Engineer: The target is the HicB-like antitoxin of toxin-antitoxin system domain-containing protein from Mesorhizobium.

Target sequence: MKNYFALVDKDPDSAFGIRFPDIPGCFSAAGAAEDIVPNAIEALRLWAEDMLVPEPSVRKTIVALPDIRNALANGAQLVSVPLTGGK

Starting minibinder: MSVEEEIEKIKEELMKKYSGDEEFDDFIRKAFKKLLELYRAGKMSEDRLIRLAEEAARDYEKIAER

The two are predicted to dock like this:
Amino acid sequence: MKNYFALVDKDPDSAFGIRFPDIPGCFSAAGAAEDIVPNAIEALRLWAEDMLVPEPSVRKTIVALPDIRNALANGAQLVSVPLTGGK
Amino acid sequence: MSVEEEIEKIKEELMKKYSGDEEFDDFIRKAFKKLLELYRAGKMSEDRLIRLAEEAARDYEKIAER
């Protein structure tokens, strides 16, 4: 089972934003914190149904990216999200 | 300076670089369709939507330029 990191952030007047640095265009949002992980899992699963998914990066690689480091310094979080088999 | 104009500019710049590639065409269609859905649902602010579009473009360029 492969796990992908999702970057999760929240502007004051916005829902949680969820994106996968390894998978351009795979987005989600969550109105409440408890929906973050379920919504991220669903978005990743739906993307994988009809798009090729690149190999996941390890945390060390993700946190070395300048825009990711800046986001984390400003309160964003990384979450490990499993690519589930959609069965 | 509308959110729609900013997003369209980002889309056009990517299309100049990558249009004609089937994987790119699928990416651009799906990503920008999702952006419009989020915009219309009112869940995310206009500034955050522009940042999402910019982040997606940057993410794609990283992969395409490997």

Analyst: All structures and outcomes here are computational predictions, not assay measurements.

Engineer: Were the binder to carry F27→L and A31→N, how would it fare?

Analyst: Likely worse, so the starting design stays. Binder F27 grazes target G25 and M51, while A31 rests against target F27. The variant has no reliable pose, so contacts cannot explain the loss.

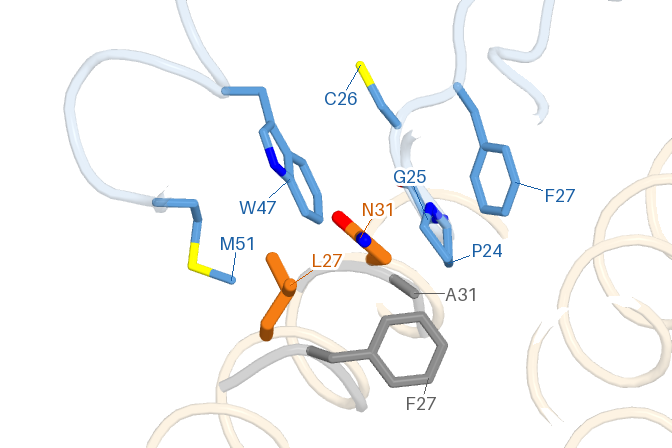
F27→L and A31→N overlaid on the earlier pose near target G25, F27 and M51, with old side chains gray, new ones orange and target residues blue. Throughout, dashed lines are the polar contacts of just the one model drawn; the description keeps to bonds found in a majority of the models.

Engineer: Is the binder improved by M44→H and Y60→I?

Analyst: It appears not; predicted binding worsens, and both are dropped. Loop residue M44 brushes target S14, A15 and A29, and Y60 in helix 3 has no stable contact. The variant cannot be placed confidently, leaving the cause open.

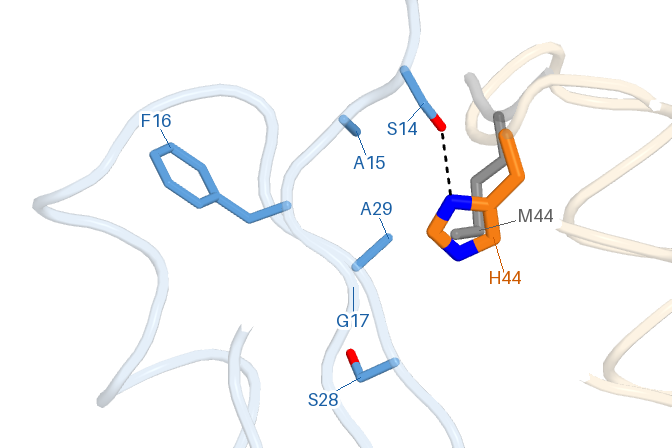
M44→H near target S14, A15 and A29.

Engineer: Is the variant with D59→F and Y60→W a stronger binder?

Analyst: No, it is predicted to be weaker, and is set aside. Binder D59 originally lies against target P24. Two large neighbouring rings might crowd that spot, but there is no dependable pose to show it.

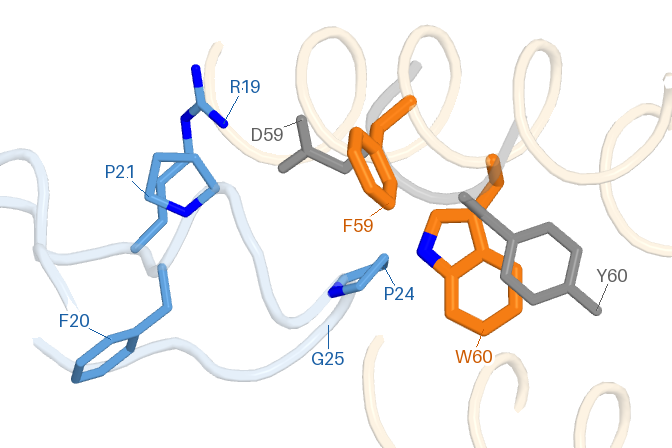
D59→F and Y60→W overlaid on the earlier pose near target P24 and G25.

Engineer: How would R48→G with L52→E fare?

Analyst: Likely on par with the start, which stays. Glycine gives up R48's salt bridge to target D9. Position 52, previously without a steady partner, now hydrogen-bonds to the backbone of target G17 but brings a like charge near D9. Binder S45 and D59 lose contacts while R51 gains one, so gains and losses may cancel.

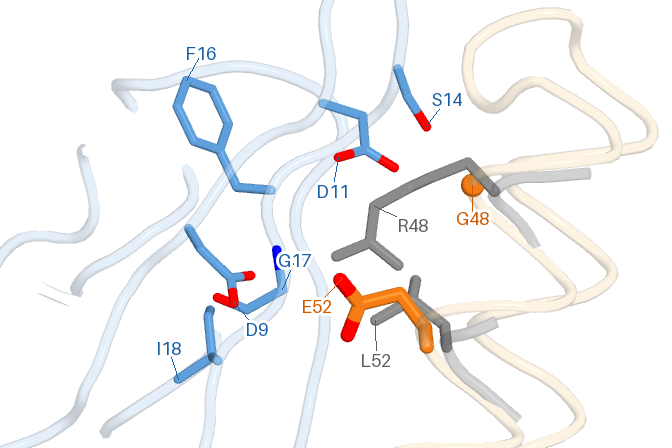
R48→G and L52→E near target D9, D11 and G17, with the old binder overlaid on the new pose.

Engineer: Do F27→M and K43→L improve the binder?

Analyst: It appears so, by a large predicted margin, making this the best design so far. Where phenylalanine only skimmed the surface, flexible M27 in helix 2 settles against target W47 and M51. In the loop, K43 had a backbone hydrogen bond to target A15; L43 packs against target A15 and A29. The pose shifts, bringing binder K30 to target L46 and W47, and binder A31 to target G25. Better hydrophobic fit is a plausible reason, though neither mutation is isolated.

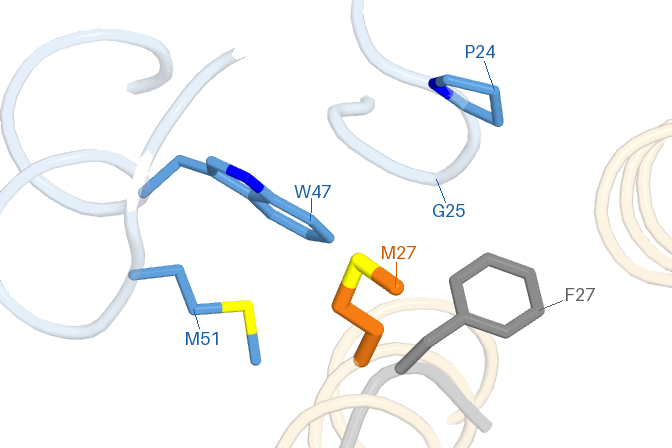
F27→M beside target W47 and M51.

Engineer: Does adding E23→Q and L35→Y make a stronger binder?

Analyst: No, a far weaker one is predicted, so neither stays. Q23 still grazes target M51 but no longer target L52. Y35 keeps leucine's contact with target F27 and adds a hydrogen bond to the target's G25 backbone, yet binder K34 loses its packing against that ring. An extra hydrogen bond guarantees nothing.

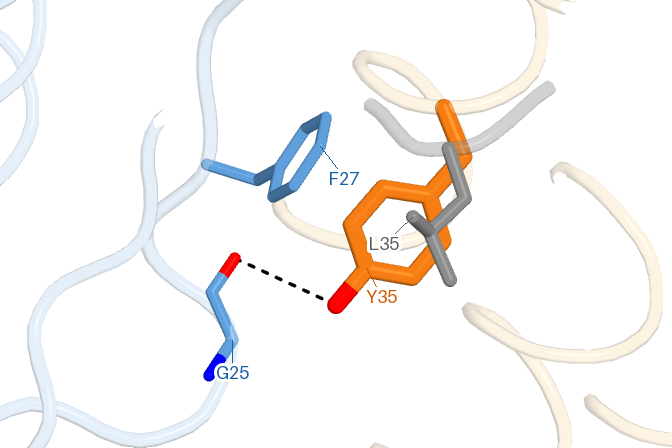
L35→Y beside target G25 and F27.

Engineer: How would A31→Y with L35→Y compare with the best design so far?

Analyst: Likely far worse, and the pair is discarded. A31 and L35 sit against target G25 and F27 respectively. No trustworthy pose emerges, but both trials containing Y35 fare badly, suggesting limited room along this face of helix 2.

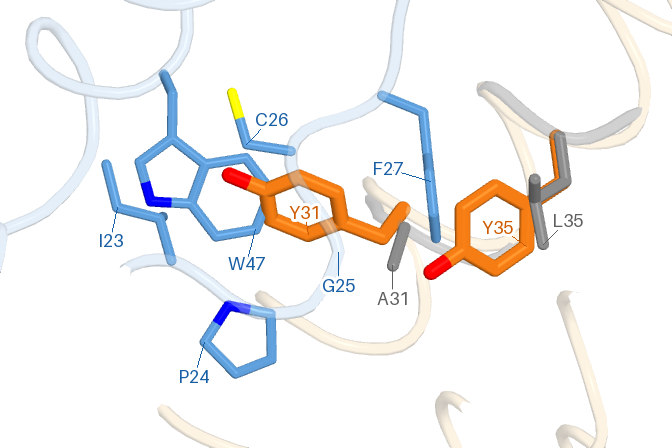
A31→Y and L35→Y overlaid on the earlier pose near target G25 and F27.

Engineer: Is the binder improved by D26→T and E55→L?

Analyst: It appears so; predicted binding improves, and both carry forward. The two acidic residues made only glancing contacts. Now T26 packs against target M51 and L55 against target R19, while binder I63 gains target P24. Leucine may suit the hydrocarbon stretch of arginine's side chain, where glutamate formed no salt bridge.

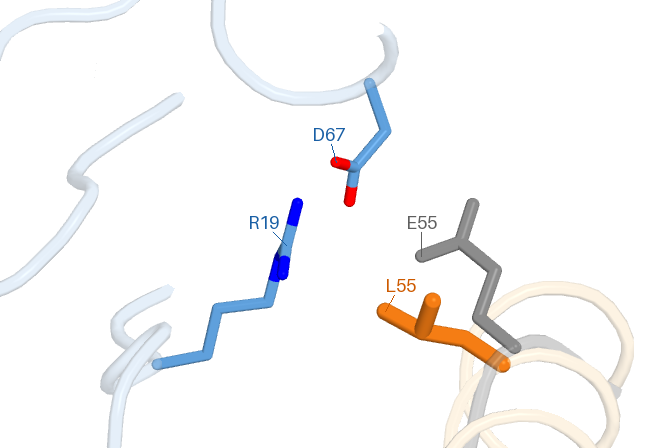
E55→L near target R19 and D67.

Engineer: Is the variant with L55→K and D59→Y stronger?

Analyst: No, it is predicted to be far weaker, and is dropped. K55 trades packing against target R19 for a salt bridge with target D67. Y59 still contacts target P24, but binder Y60 and I63 lose their hold on that proline. Those losses probably outweigh the new charge pair.

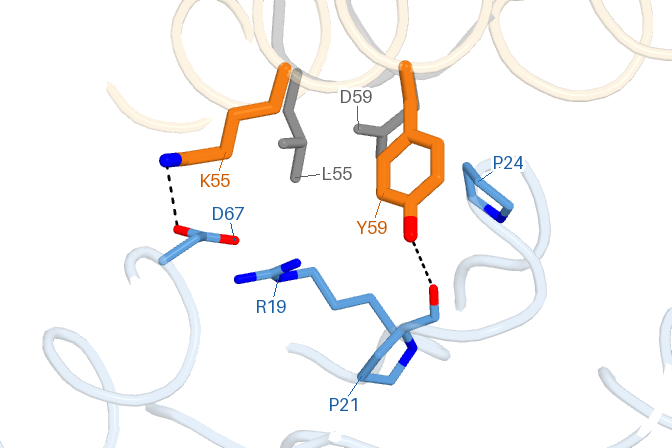
L55→K and D59→Y near target R19, P24 and D67.

Engineer: Were the binder to carry L52→I and A56→M, how would it fare?

Analyst: Likely far worse, so L52 and A56 remain. Both meet target F27 from helix 3. Methionine may overfill alanine's space, although the variant's pose is too uncertain to confirm that.

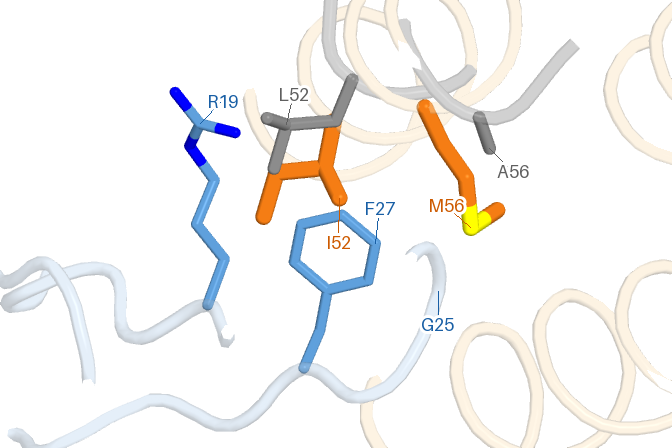
L52→I and A56→M near target R19, G25 and F27.

Engineer: Do T26→M and A31→S improve it?

Analyst: They appear to in the predictions, and both are kept. M26 contacts target M51, as threonine did. S31 preserves alanine's packing against target G25 and adds a hydrogen bond to its backbone, though binder K34 and Y60 each lose an interaction. A small hydroxyl may supply a polar partner without crowding, but the credit belongs to the pair.

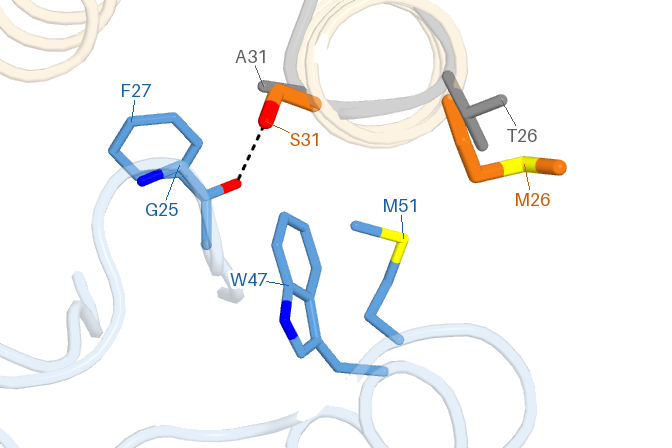
T26→M and A31→S near target G25, F27, W47 and M51.

Engineer: Do R48→K and Y60→F give a stronger binder?

Analyst: Yes, stronger as modelled, and this becomes the best design so far. K48 retains the salt bridges to target D9 and D11 and also packs against the latter. F60 rests on target P24 and G25, which tyrosine only brushed, and binder E23 gains packing and a hydrogen bond with target L52. Closer fit with the charge preserved may explain the gain.

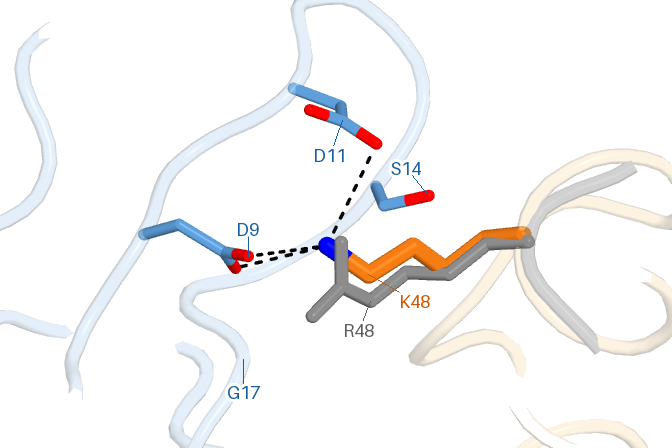
R48→K beside target D9 and D11.

Engineer: How would S31→G with L55→K fare?

Analyst: Likely far worse; neither is adopted. Glycine removes the hydroxyl that bonds to target G25, and lysine replaces leucine's packing against target R19 with a positive side chain. Either could hurt, and no reliable pose distinguishes them.

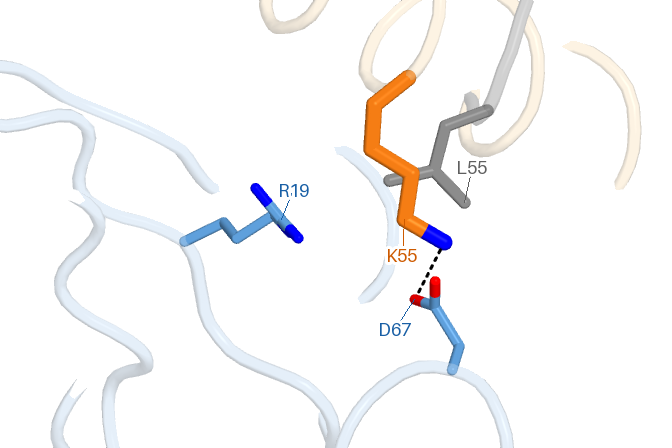
L55→K near target R19 and D67.

Engineer: Is the binder improved by Y39→R and S45→N?

Analyst: It appears not; computed binding worsens, so both are dropped. Position 39 has no steady contact either way. In the loop, N45 keeps serine's hydrogen bonds to target S14 and adds one to the target's P12 backbone, but stops packing against target D13. Binder K34 also loses its hydrogen bond to target F27, which may contribute.

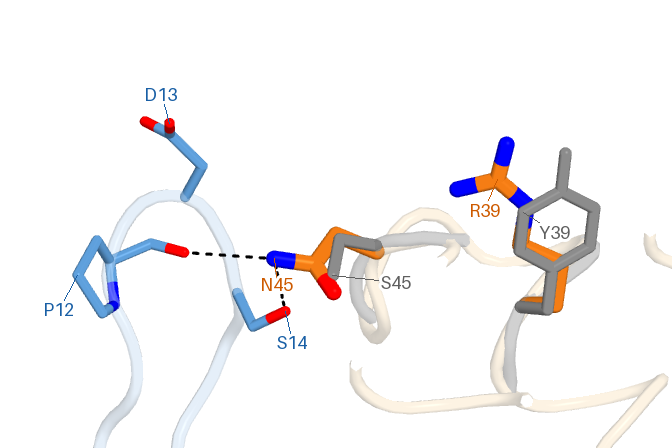
Y39→R and S45→N, with target P12, D13 and S14.

Engineer: Is the variant with L38→G and A56→Q stronger?

Analyst: No, it is expected to be far weaker, and is rejected. L38 spans target F27, S28 and A29, and A56 meets the same target ring. With no dependable pose, the inference is that glycine strips away packing, glutamine crowds the ring, or both.

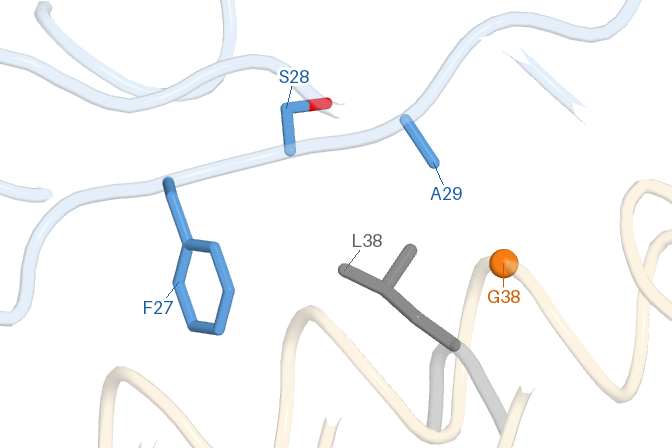
L38→G beside target F27, S28 and A29.

Engineer: Were the binder to carry L52→T and A57→V, how would it compare?

Analyst: Likely on par, so the best design so far stays. T52 contacts target F27 as leucine did, position 57 still has no steady partner, and binder K48 adds a contact with target S14. Position 52 seems to tolerate a smaller side chain.

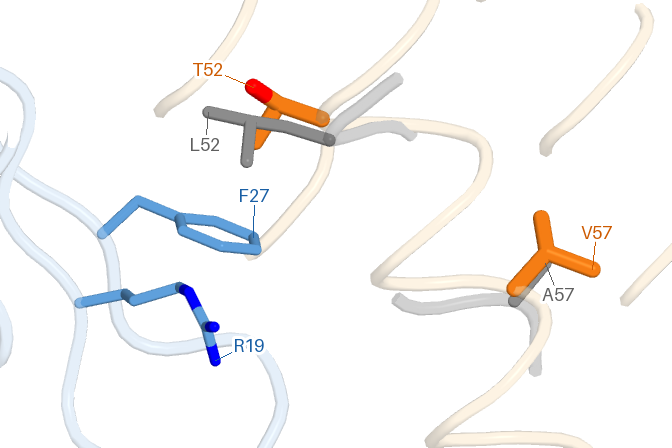
L52→T and A57→V, with target R19 and F27.

Engineer: Which design is best overall?

Analyst: The one carrying D26→M, F27→M, A31→S, K43→L, R48→K, E55→L and Y60→F. It is predicted to bind far better than the start, with a confidently modelled interface.

Final sequence: MSVEEEIEKIKEELMKKYSGDEEFDMMIRKSFKKLLELYRAGLMSEDKLIRLAELAARDFEKIAER

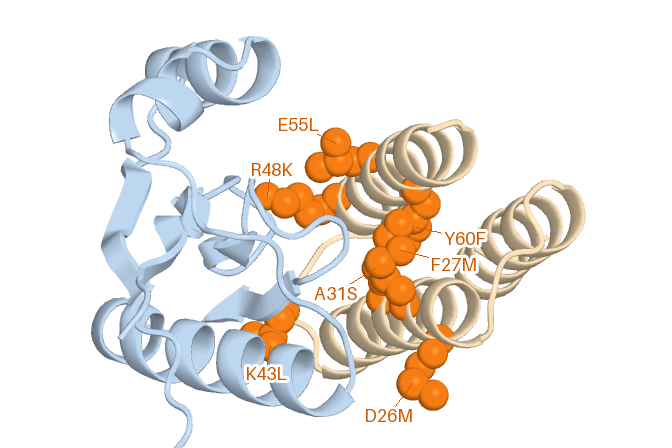
The final complex, with the target pale blue, the binder pale orange and side chains that differ from the start as orange spheres.

Engineer: What does this target want from a binder?

Analyst: The predictions favor surrounding target F27 with binder L35, L38, L52 and a small A56, while serine at 31 bonds to the target's G25 backbone. They favor hydrophobic side chains around that centre: M27 on target W47 and M51, L43 on target A15 and A29, L55 on target R19, and F60 and I63 on target P24. On the polar side, they favor S45 at target S14, and positive K48 and R51 facing the target's acidic D9 and D11 patch.

They disfavor bulk at binder positions 31 and 56, aromatic rings at 35 and 59, lysine at 55, and glycine at 31 or 38. Because the mutations come in pairs, each single-position preference remains an inference.